A glutamate sits in the middle of a helical face on the tail fiber assembly protein from Citrobacter, the target of this design. Toward one end of its helix lie leucine, alanine and valine side chains; toward the other lie lysine and arginines, with a loop rich in proline and acidic residues nearby. The binder is a nanobody modelled against this surface. All the structures and effects described here are computational predictions, and none has been checked by experiment.

Target sequence: YKALFDAQGKGKIIKPDDNGYPVASEPVIDYVATAEAERTRRMSALTLRINRLVEAQDDGDITDSELAELAVLRECRTKLRRMDLSNAPDIDWPEVPGDVA

Starting nanobody, numbered sequentially rather than by an antibody scheme: QVQLVETGGGLVQPGGSLRLSCAASGFTVSDGLMGWARQVPGKGLEWVSYIDSDGYIGYQDSVKGRFTISRDNAKSTVYLQMNSLKPEDTAVYYCATLVFDDGTGGPTFSWGQGTQVTVSS

Backbone model:
Amino acid sequence: YKALFDAQGKGKIIKPDDNGYPVASEPVIDYVATAEAERTRRMSALTLRINRLVEAQDDGDITDSELAELAVLRECRTKLRRMDLSNAPDIDWPEVPGDVA
Amino acid sequence: QVQLVETGGGLVQPGGSLRLSCAASGFTVSDGLMGWARQVPGKGLEWVSYIDSDGYIGYQDSVKGRFTISRDNAKSTVYLQMNSLKPEDTAVYYCATLVFDDGTGGPTFSWGQGTQVTVSS
């Protein structure tokens, strides 16, 4: 009984075998779902930067260089949103200006 | 290869209007960020307006309500309609588009050669 719950806690998938008994099995890597999660992470980081610049624009204190940065970051986010991820894991993620570790 | 050619500049009196055109080739106009920048004498280069691939439009505060950016995808052309022109709008106007490099140094702008706009009585 508890061995199956412990296997779920370790990332194992519970599904029936040929005889209908529940067994732990190795997880299937869903490369498209993994790529979608990575896109969401990248887009969320861009959205944070974009929102700060939109606030500066709304307050009327955005500089010319910040106006250009806002336009570039918005286009980067749109490119991410529109990417076809069906070829995962072979995804060529776009570089984002100022996104250095 | 991306190419941008600006036309429509000239001499106009204060309060007048001009429409700038930017003919684009080597990419799909609706799939990219398009913009206008200007080189004002003594002030360096400044952004004026942009339209992105989602259709989001931005304007520099000094031109809001006077300038209108638009695009015609069938003609591969971006326009800047400039109304109520002031002497301060005198500049060389450049069309620009954002180009994404294949996995190197990040995206960069490609520029046209510019068109002169002079607003003078």
């Amino acid at each position: 009984y508890k061995a199956l719950f412990d296997a779920q806690g370790k990332g194992k998938i519970i599904k029936p075998d040929d005889n209908g008994y529940p067994v732990a099995s190795e997880p299937v890597i869903d490369y498209v779902a993994t790529a979608e999660a990575e896109r969401t992470r990248r887009m969320s980081a861009l959205t944070l930067r974009i929102n700060r610049l939109v606030e500066a624009q709304d307050d009327g204190d955005i500089t010319d260089s910040e106006l250009a940065e806002l336009a570039v970051l918005r286009e980067c986010r749109t490119k991410l949103r529109r990417m076809d991820l069906s070829n995962a894991p072979d995804i060529d993620w776009p570089e984002v200006p100022g996104d250095v570790a | 290869q991306v190419q941008l050619v600006e036309t429509g500049g000239g001499l106009v009196q204060p309060g007048g209007s001009l429409r700038l055109s930017c003919a684009a080739s080597g990419f799909t106009v609706s799939d990219g960020l398009m913009g206008w920048a200007r080189q004002v004498p003594g002030k360096g280069l400044e952004w004026v307006s942009y339209i992105d691939s989602d259709g989001y439009i931005g304007y520099q505060d000094s031109v809001k309500g006077r300038f209108t950016i638009s695009r015609d995808n069938a003609k591969s052309t971006v326009y800047l309609q400039m109304n109520s022109l002031k002497p301060e709008d005198t500049a060389v106007y450049y069309c620009a588009t954002l180009v994404f490099d294949d996995g190197t140094g990040g995206p960069t702008f490609s520029w046209g050669q510019g068109t002169q706009v002079t607003v003078s009585s």

At the outset, the nanobody's Leu33, Ser53, Leu98 and Phe100 surround that glutamate, Glu75. Its Asp52 and Asp54 pair with target arginines, while Trp47 and Tyr50 cover the apolar end of the helix. Each step alters the best design so far, and substitutions are carried forward only when predicted binding improves.

The first step, F100R in CDR3, greatly reduces predicted binding. Phe100 lies against the target's Glu75, Cys76, Lys79 and Pro94, bridging helix and loop. With arginine, the nanobody cannot be placed reliably. Trading a flat, apolar ring for a positive charge beside Lys79 is a plausible cause.

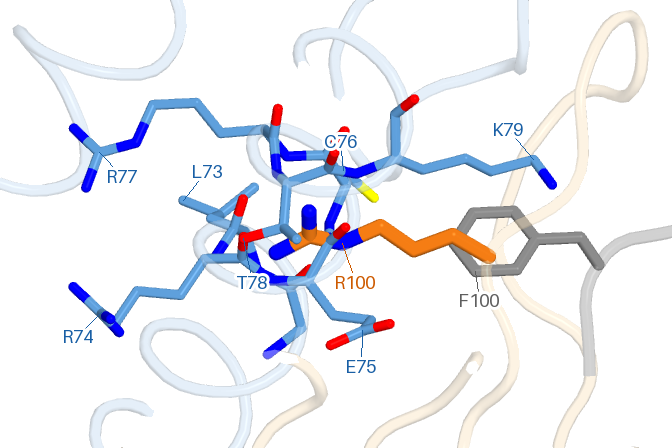
F100R overlaid on the earlier pose beside target residues Val72 to Lys79, with the old side chain gray, the new one orange and the target's residues blue. Dashes in these pictures mark polar contacts in a single prediction; a bond that most other predictions lack is treated as absent in the text.

L98M, also in CDR3, improves predicted binding and is kept. Methionine touches the same target residues as leucine, Val72 and Glu75, so the differences lie elsewhere. The binder's Asp102 gains a salt bridge to Lys79, Gly105 forms a main-chain hydrogen bond with Glu95, and Phe109 moves from Val72 to Pro97. The flexible, unbranched side chain may let CDR3 settle more comfortably.

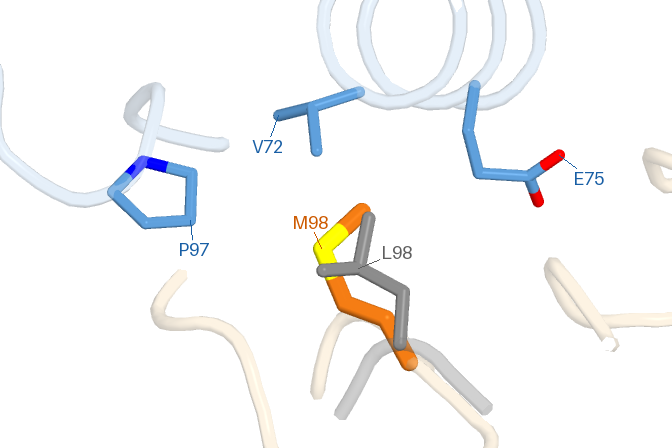
L98M with target residues Val72, Glu75 and Pro97.

Combining L33G in CDR1, Y50R in CDR2, and D102E and G105E in CDR3 sharply reduces predicted binding. No dependable pose emerges, so only the old contacts offer clues. Leu33 covered the target's Ala71, Val72 and Glu75, and Tyr50 covered Leu67 and Ala71. Stripping one side chain and charging the other could spoil this packing, although the CDR3 changes may also disturb the bonds to Lys79 and Glu95.

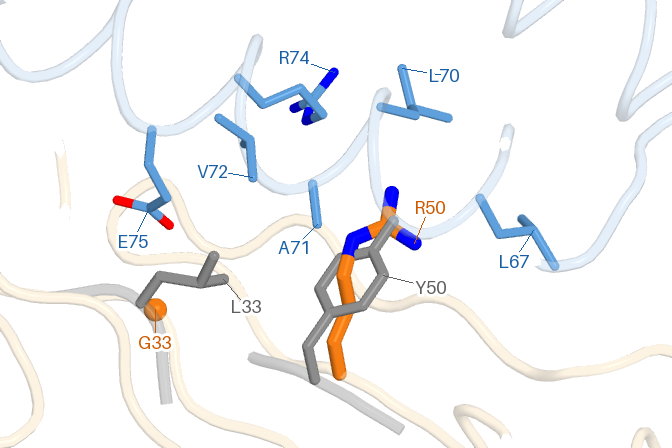
Y50R and L33G near target residues Leu67, Ala71, Val72 and Glu75.

With F100L, predicted binding is again much reduced. Leucine still meets Glu75, Cys76 and Lys79 on the target helix but no longer reaches Pro94. The binder's Asp102, Gly105 and Phe109 also lose their contacts, and a new backbone hydrogen bond between its Asp31 and Lys79 does not compensate. Hydrophobic character alone appears insufficient at position 100.

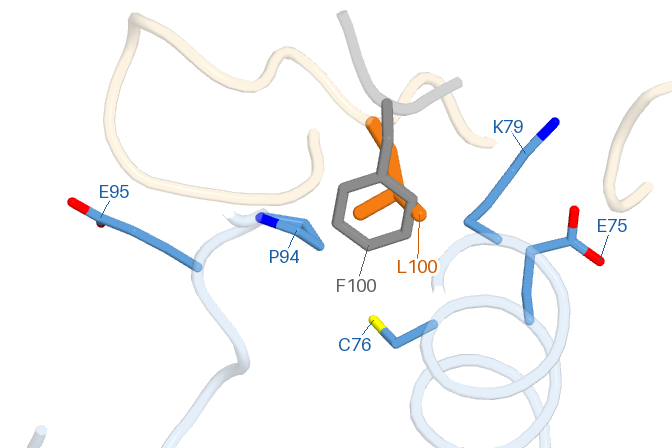
F100L with target residues Glu75, Cys76, Lys79 and Pro94.

The next step pairs Y56W in CDR2 with G106L in CDR3, and predicted binding is improved. Tyr56 hydrogen-bonded to the target's Gln57 and rested on Arg74. Tryptophan gives up that bond but spreads across Leu67, Leu70, Ala71 and Arg74, a surface well suited to a broad ring. Leu106 only grazes Glu95, so tryptophan seems the likelier contributor, though the two are not tested separately. Both are carried forward.

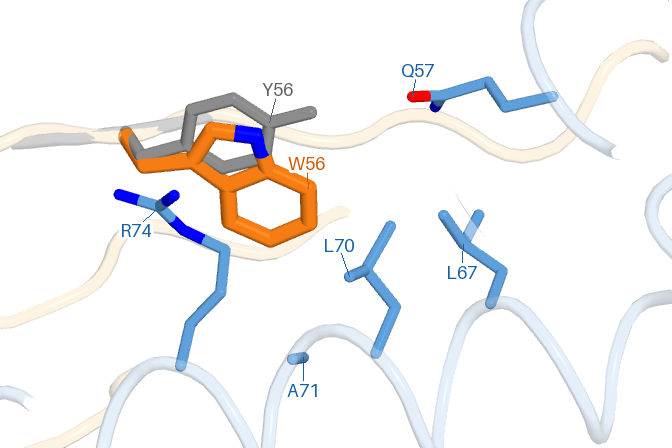
Y56W among target residues Gln57, Leu67, Leu70, Ala71 and Arg74.

S30T in CDR1, Y50K in CDR2, and D102Y and T104V in CDR3 together reduce predicted binding severely, leaving no trustworthy pose. Ser30 and Thr104 had only glancing contacts, whereas Tyr50 covered the target's Leu67, Ala68 and Ala71, and Asp102 paired with Lys79. A charge on the apolar patch and the removal of a salt bridge are both reasonable suspects.

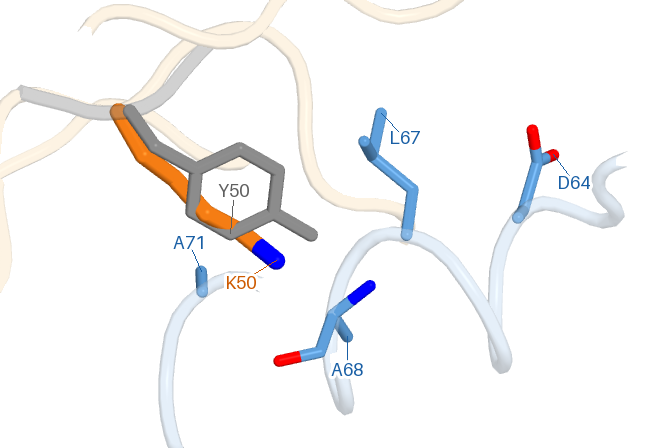
Y50K superimposed on the earlier pose, with target residues Asp64, Leu67, Ala68 and Ala71.

Y50L on its own leaves predicted binding essentially unchanged. Leucine retains the target's Leu67 and Ala71, while the framework residue Trp47 takes over Ala68 and engages Asp64. Against this, the binder's Trp56 loses Leu67, Gln60 loses Asp64 and Phe100 loses Glu75. Position 50 apparently does not require a ring, but with no net gain, tyrosine stays.

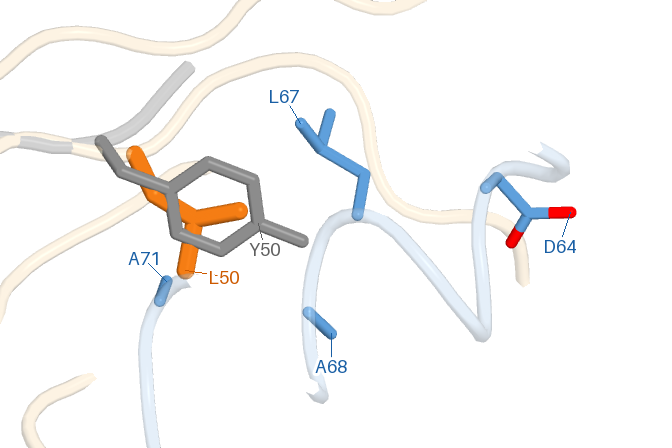
Y50L facing target residues Asp64, Leu67, Ala68 and Ala71.

When D52I and W56F in CDR2 accompany G103S and L106G in CDR3, predicted binding is reduced. Isoleucine removes a negative charge from beside the target's Glu75 and packs there, but sacrifices the salt bridge to Arg74. Phe56 touches only Arg74, giving up the apolar surface that tryptophan covered. Positions 103 and 106 remain marginal, which suggests that the cost arises in CDR2.

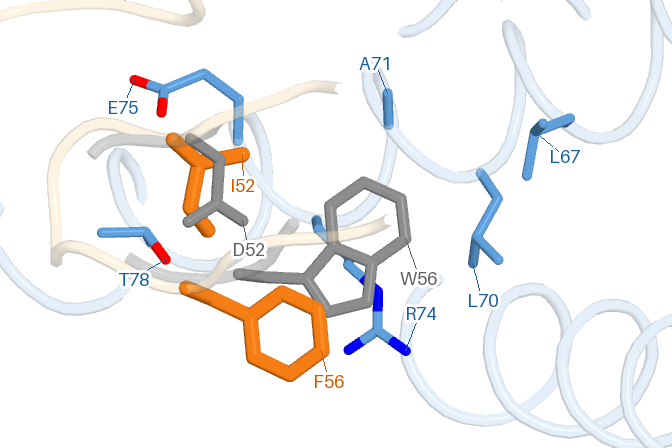
W56F and D52I with target residues Leu67, Leu70, Ala71, Arg74 and Glu75.

G32N in CDR1, Y50L in CDR2, and G105H and P107A in CDR3 jointly improve predicted binding, and all enter the best design so far. Asn32 hydrogen-bonds to the target's Lys79, where glycine had no side chain to offer. Leu50 covers Leu67, Ala68 and Ala71, as tyrosine did. His105 keeps the main-chain bond to Glu95 and adds packing against Asp92.

Ala107 forms another main-chain bond to the target's Glu95, possibly because alanine has the amide hydrogen and conformational freedom that proline lacks. The binder's Leu106 now lies along Glu95, Val96 and Pro97. Since Y50L was neutral alone, the gain probably depends on the other substitutions or on the combination.

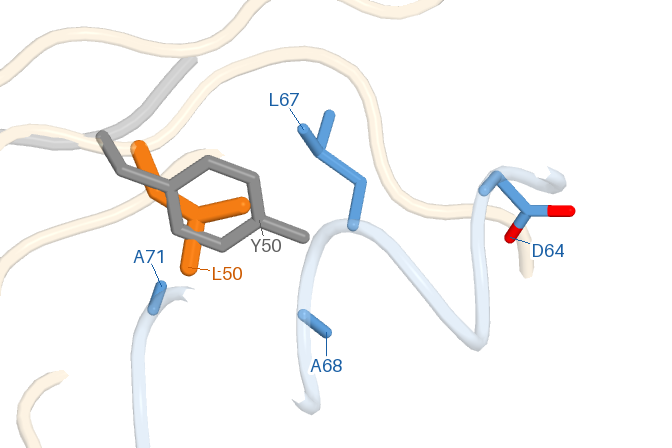
Y50L in the combined variant, beside target residues Asp64, Leu67, Ala68 and Ala71.

Exchanging one isomer for another, L50I reduces predicted binding. Isoleucine keeps the target's Ala68 and Ala71 but misses Leu67, and the binder's Leu33 and Trp47 lose packing against Val72 and Asp64, respectively. Branching next to the backbone may fit this patch less well than the shape of leucine or tyrosine.

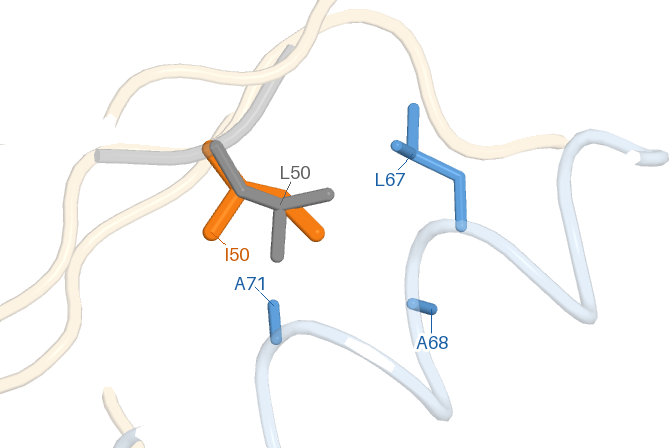
L50I with target residues Leu67, Ala68 and Ala71.

N32G with A107G also reduces predicted binding. The glycines forfeit the hydrogen bonds to the target's Lys79 and Glu95, and the binder's His105 lets go of Asp92 and Glu95. Glycine has an amide hydrogen too, so merely avoiding proline at 107 seems not to be enough; it may leave the loop too mobile. The cost cannot be divided between the two substitutions.

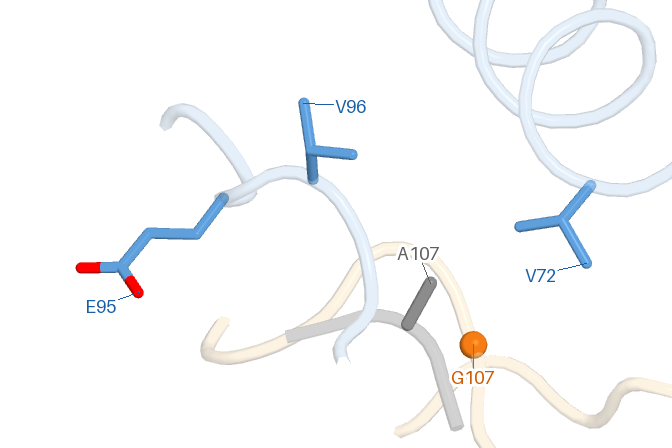
A107G with target residues Val72, Glu95 and Val96.

After L50Y, F100P, H105G and L106A, predicted binding is greatly reduced. Tyr50 touches the same target residues as leucine, which points toward CDR3 as the cause. Pro100 makes no lasting contact in place of those with Lys79 and Pro94, Gly105 and Ala106 merely brush Glu95, and Ala107 loses its main-chain bond. The hold on the target loop is largely gone.

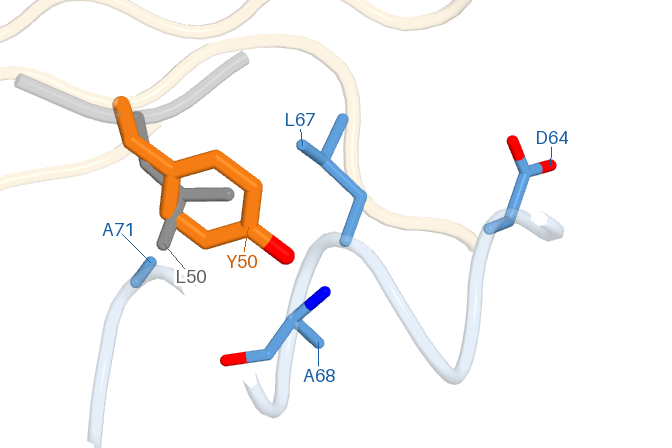
L50Y against target residues Asp64, Leu67, Ala68 and Ala71.

L33I, L50F, D54S and F100V, spread over all three CDRs, strongly reduce predicted binding and shift the pose. Phe50 preserves the contacts of leucine, but Ile33 keeps only the target's Ala71 and Val100 only Lys79. Ser54 hydrogen-bonds to Arg74, whereas aspartate bonded to Thr78 and paired with Arg81 and Arg82. Any of these losses could contribute.

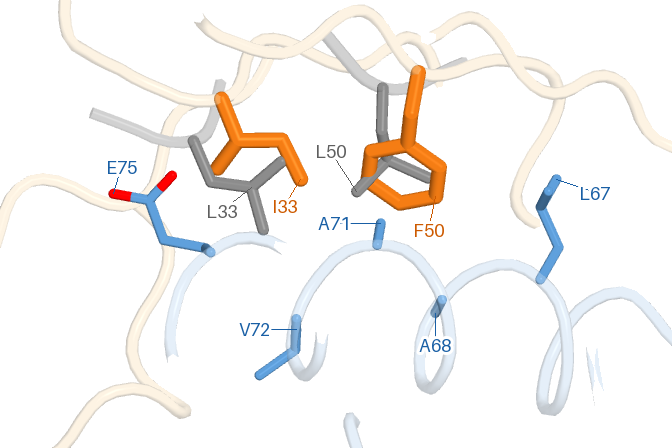
L50F and L33I with target residues Leu67, Ala68, Ala71, Val72 and Glu75.

The pair W56D and L106H reduces predicted binding. Aspartate, small and charged, finds no stable partner on the surface that tryptophan covered. Although the target's Arg74 is nearby, no new salt bridge forms, and the existing one from the binder's Asp52 disappears. His106 holds on to Glu95 but loses Val96 and Pro97, so both positions surrender apolar packing.

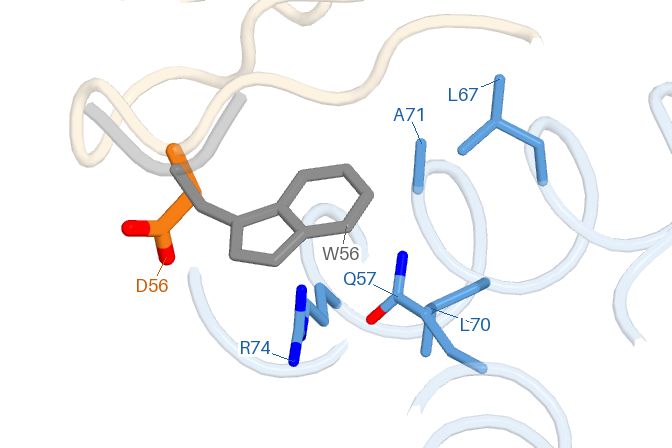
W56D near target residues Gln57, Leu67, Leu70, Ala71 and Arg74.

Pairing D54Y with L106H produces a large reduction in predicted binding. Tyrosine only skims the target's Thr78, Arg81 and Arg82, and a neutral ring cannot replace the salt bridges of a carboxylate. His106 scarcely reaches Glu95. Because L106H also appears in the milder preceding step, the result suggests that Asp54 matters, without isolating it.

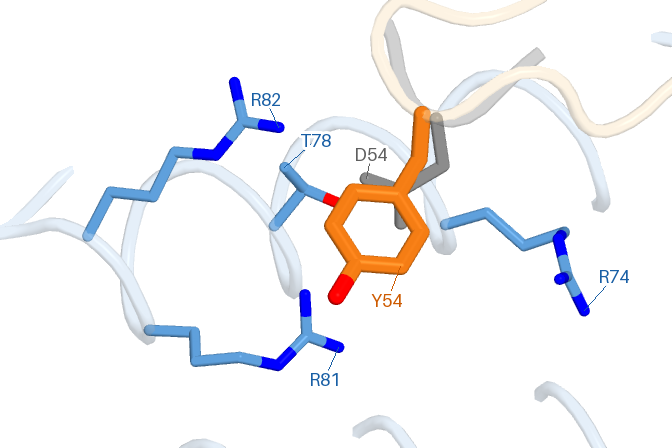
D54Y with target residues Arg74, Thr78, Arg81 and Arg82.

The single substitution F100S reduces predicted binding. Serine maintains neither of the ring's contacts with the target's Lys79 and Pro94, and the binder's Leu106 loses its packing along Glu95, Val96 and Pro97. Phe100 may therefore help position the rest of CDR3. The contacts do not explain why serine costs less here than leucine did in an earlier design.

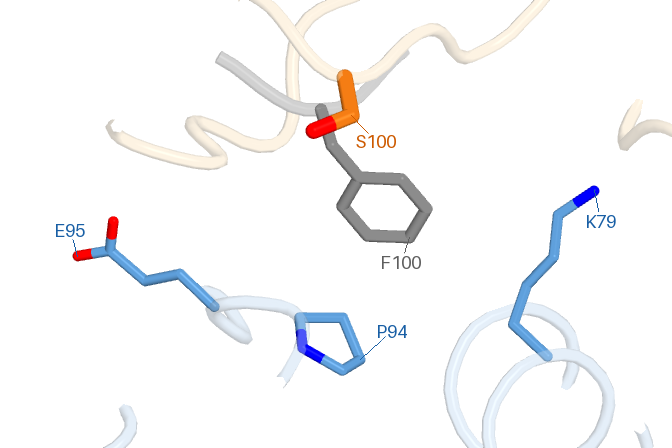
F100S beside target residues Lys79, Pro94 and Glu95.

With D31N in CDR1 and F109N in CDR3, predicted binding is heavily reduced. Asn31 loses the backbone hydrogen bond with the target's Lys79, and Asn109 leaves Val72, against which phenylalanine had packed. The binder's Trp56, Met98 and Phe100 lose contacts as well. Removing a negative charge near lysine, removing an apolar cover from valine, or both may unsettle the wider interface.

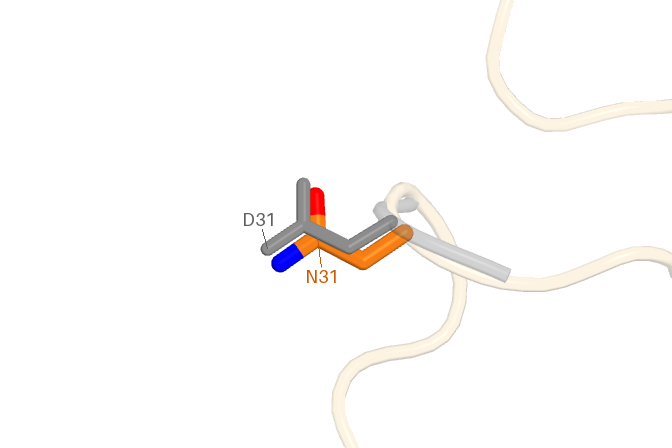
D31N, with no target residue near enough to be drawn.

F100H combined with L106Y reduces predicted binding. His100 loses the target's Lys79 and makes only faint contact with Pro94, while Tyr106 keeps just Pro97. The main-chain bond from the binder's Ala107 to Glu95 also goes. Both new residues are aromatic, but histidine may be too small and polar for its site, and tyrosine too bulky.

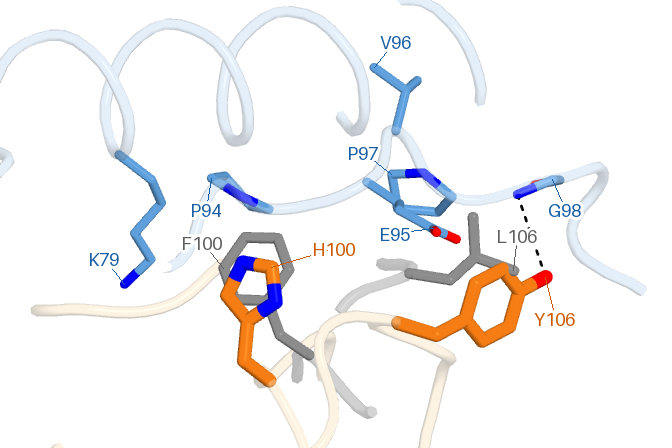
L106Y and F100H with target residues Lys79 and Pro94 to Gly98.

The best design overall carries G32N, Y50L, Y56W, L98M, G105H, G106L and P107A. Its predicted binding is greatly improved over the starting nanobody, and its interface is modelled with confidence.

Final sequence: QVQLVETGGGLVQPGGSLRLSCAASGFTVSDNLMGWARQVPGKGLEWVSLIDSDGWIGYQDSVKGRFTISRDNAKSTVYLQMNSLKPEDTAVYYCATMVFDDGTHLATFSWGQGTQVTVSS

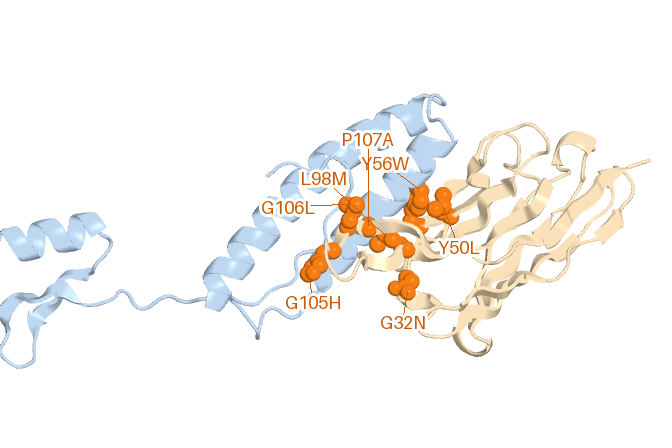
The whole final complex, with the target pale blue, the binder pale orange and the side chains that differ from the start as orange spheres.

The predictions favor a binder that follows the changing chemistry of the target helix. Over the apolar stretch from Leu67 to Val72, they prefer a broad tryptophan at binder position 56, leucine or tyrosine at 50, and methionine at 98, supported by Leu33, Trp47 and Phe109. Along the basic stretch, they favor aspartates at 52 and 54 for the target's Arg74, Arg81 and Arg82, with Asp31 and Asn32 hydrogen-bonding to Lys79. Several of these preferences rest on grouped substitutions and are correspondingly less certain.

Between helix and loop, the clearest preference is for phenylalanine at binder position 100, which no replacement tried can match. Beyond it, the favored His105, Leu106 and Ala107 run along the target loop, combining side-chain packing with main-chain bonds to Glu95. The changes to avoid, by these predictions, are charges at 50 or 56, isoleucine at 50, loss of the CDR2 aspartates or of the ring at 100, and substitutions that loosen CDR3 from the target loop.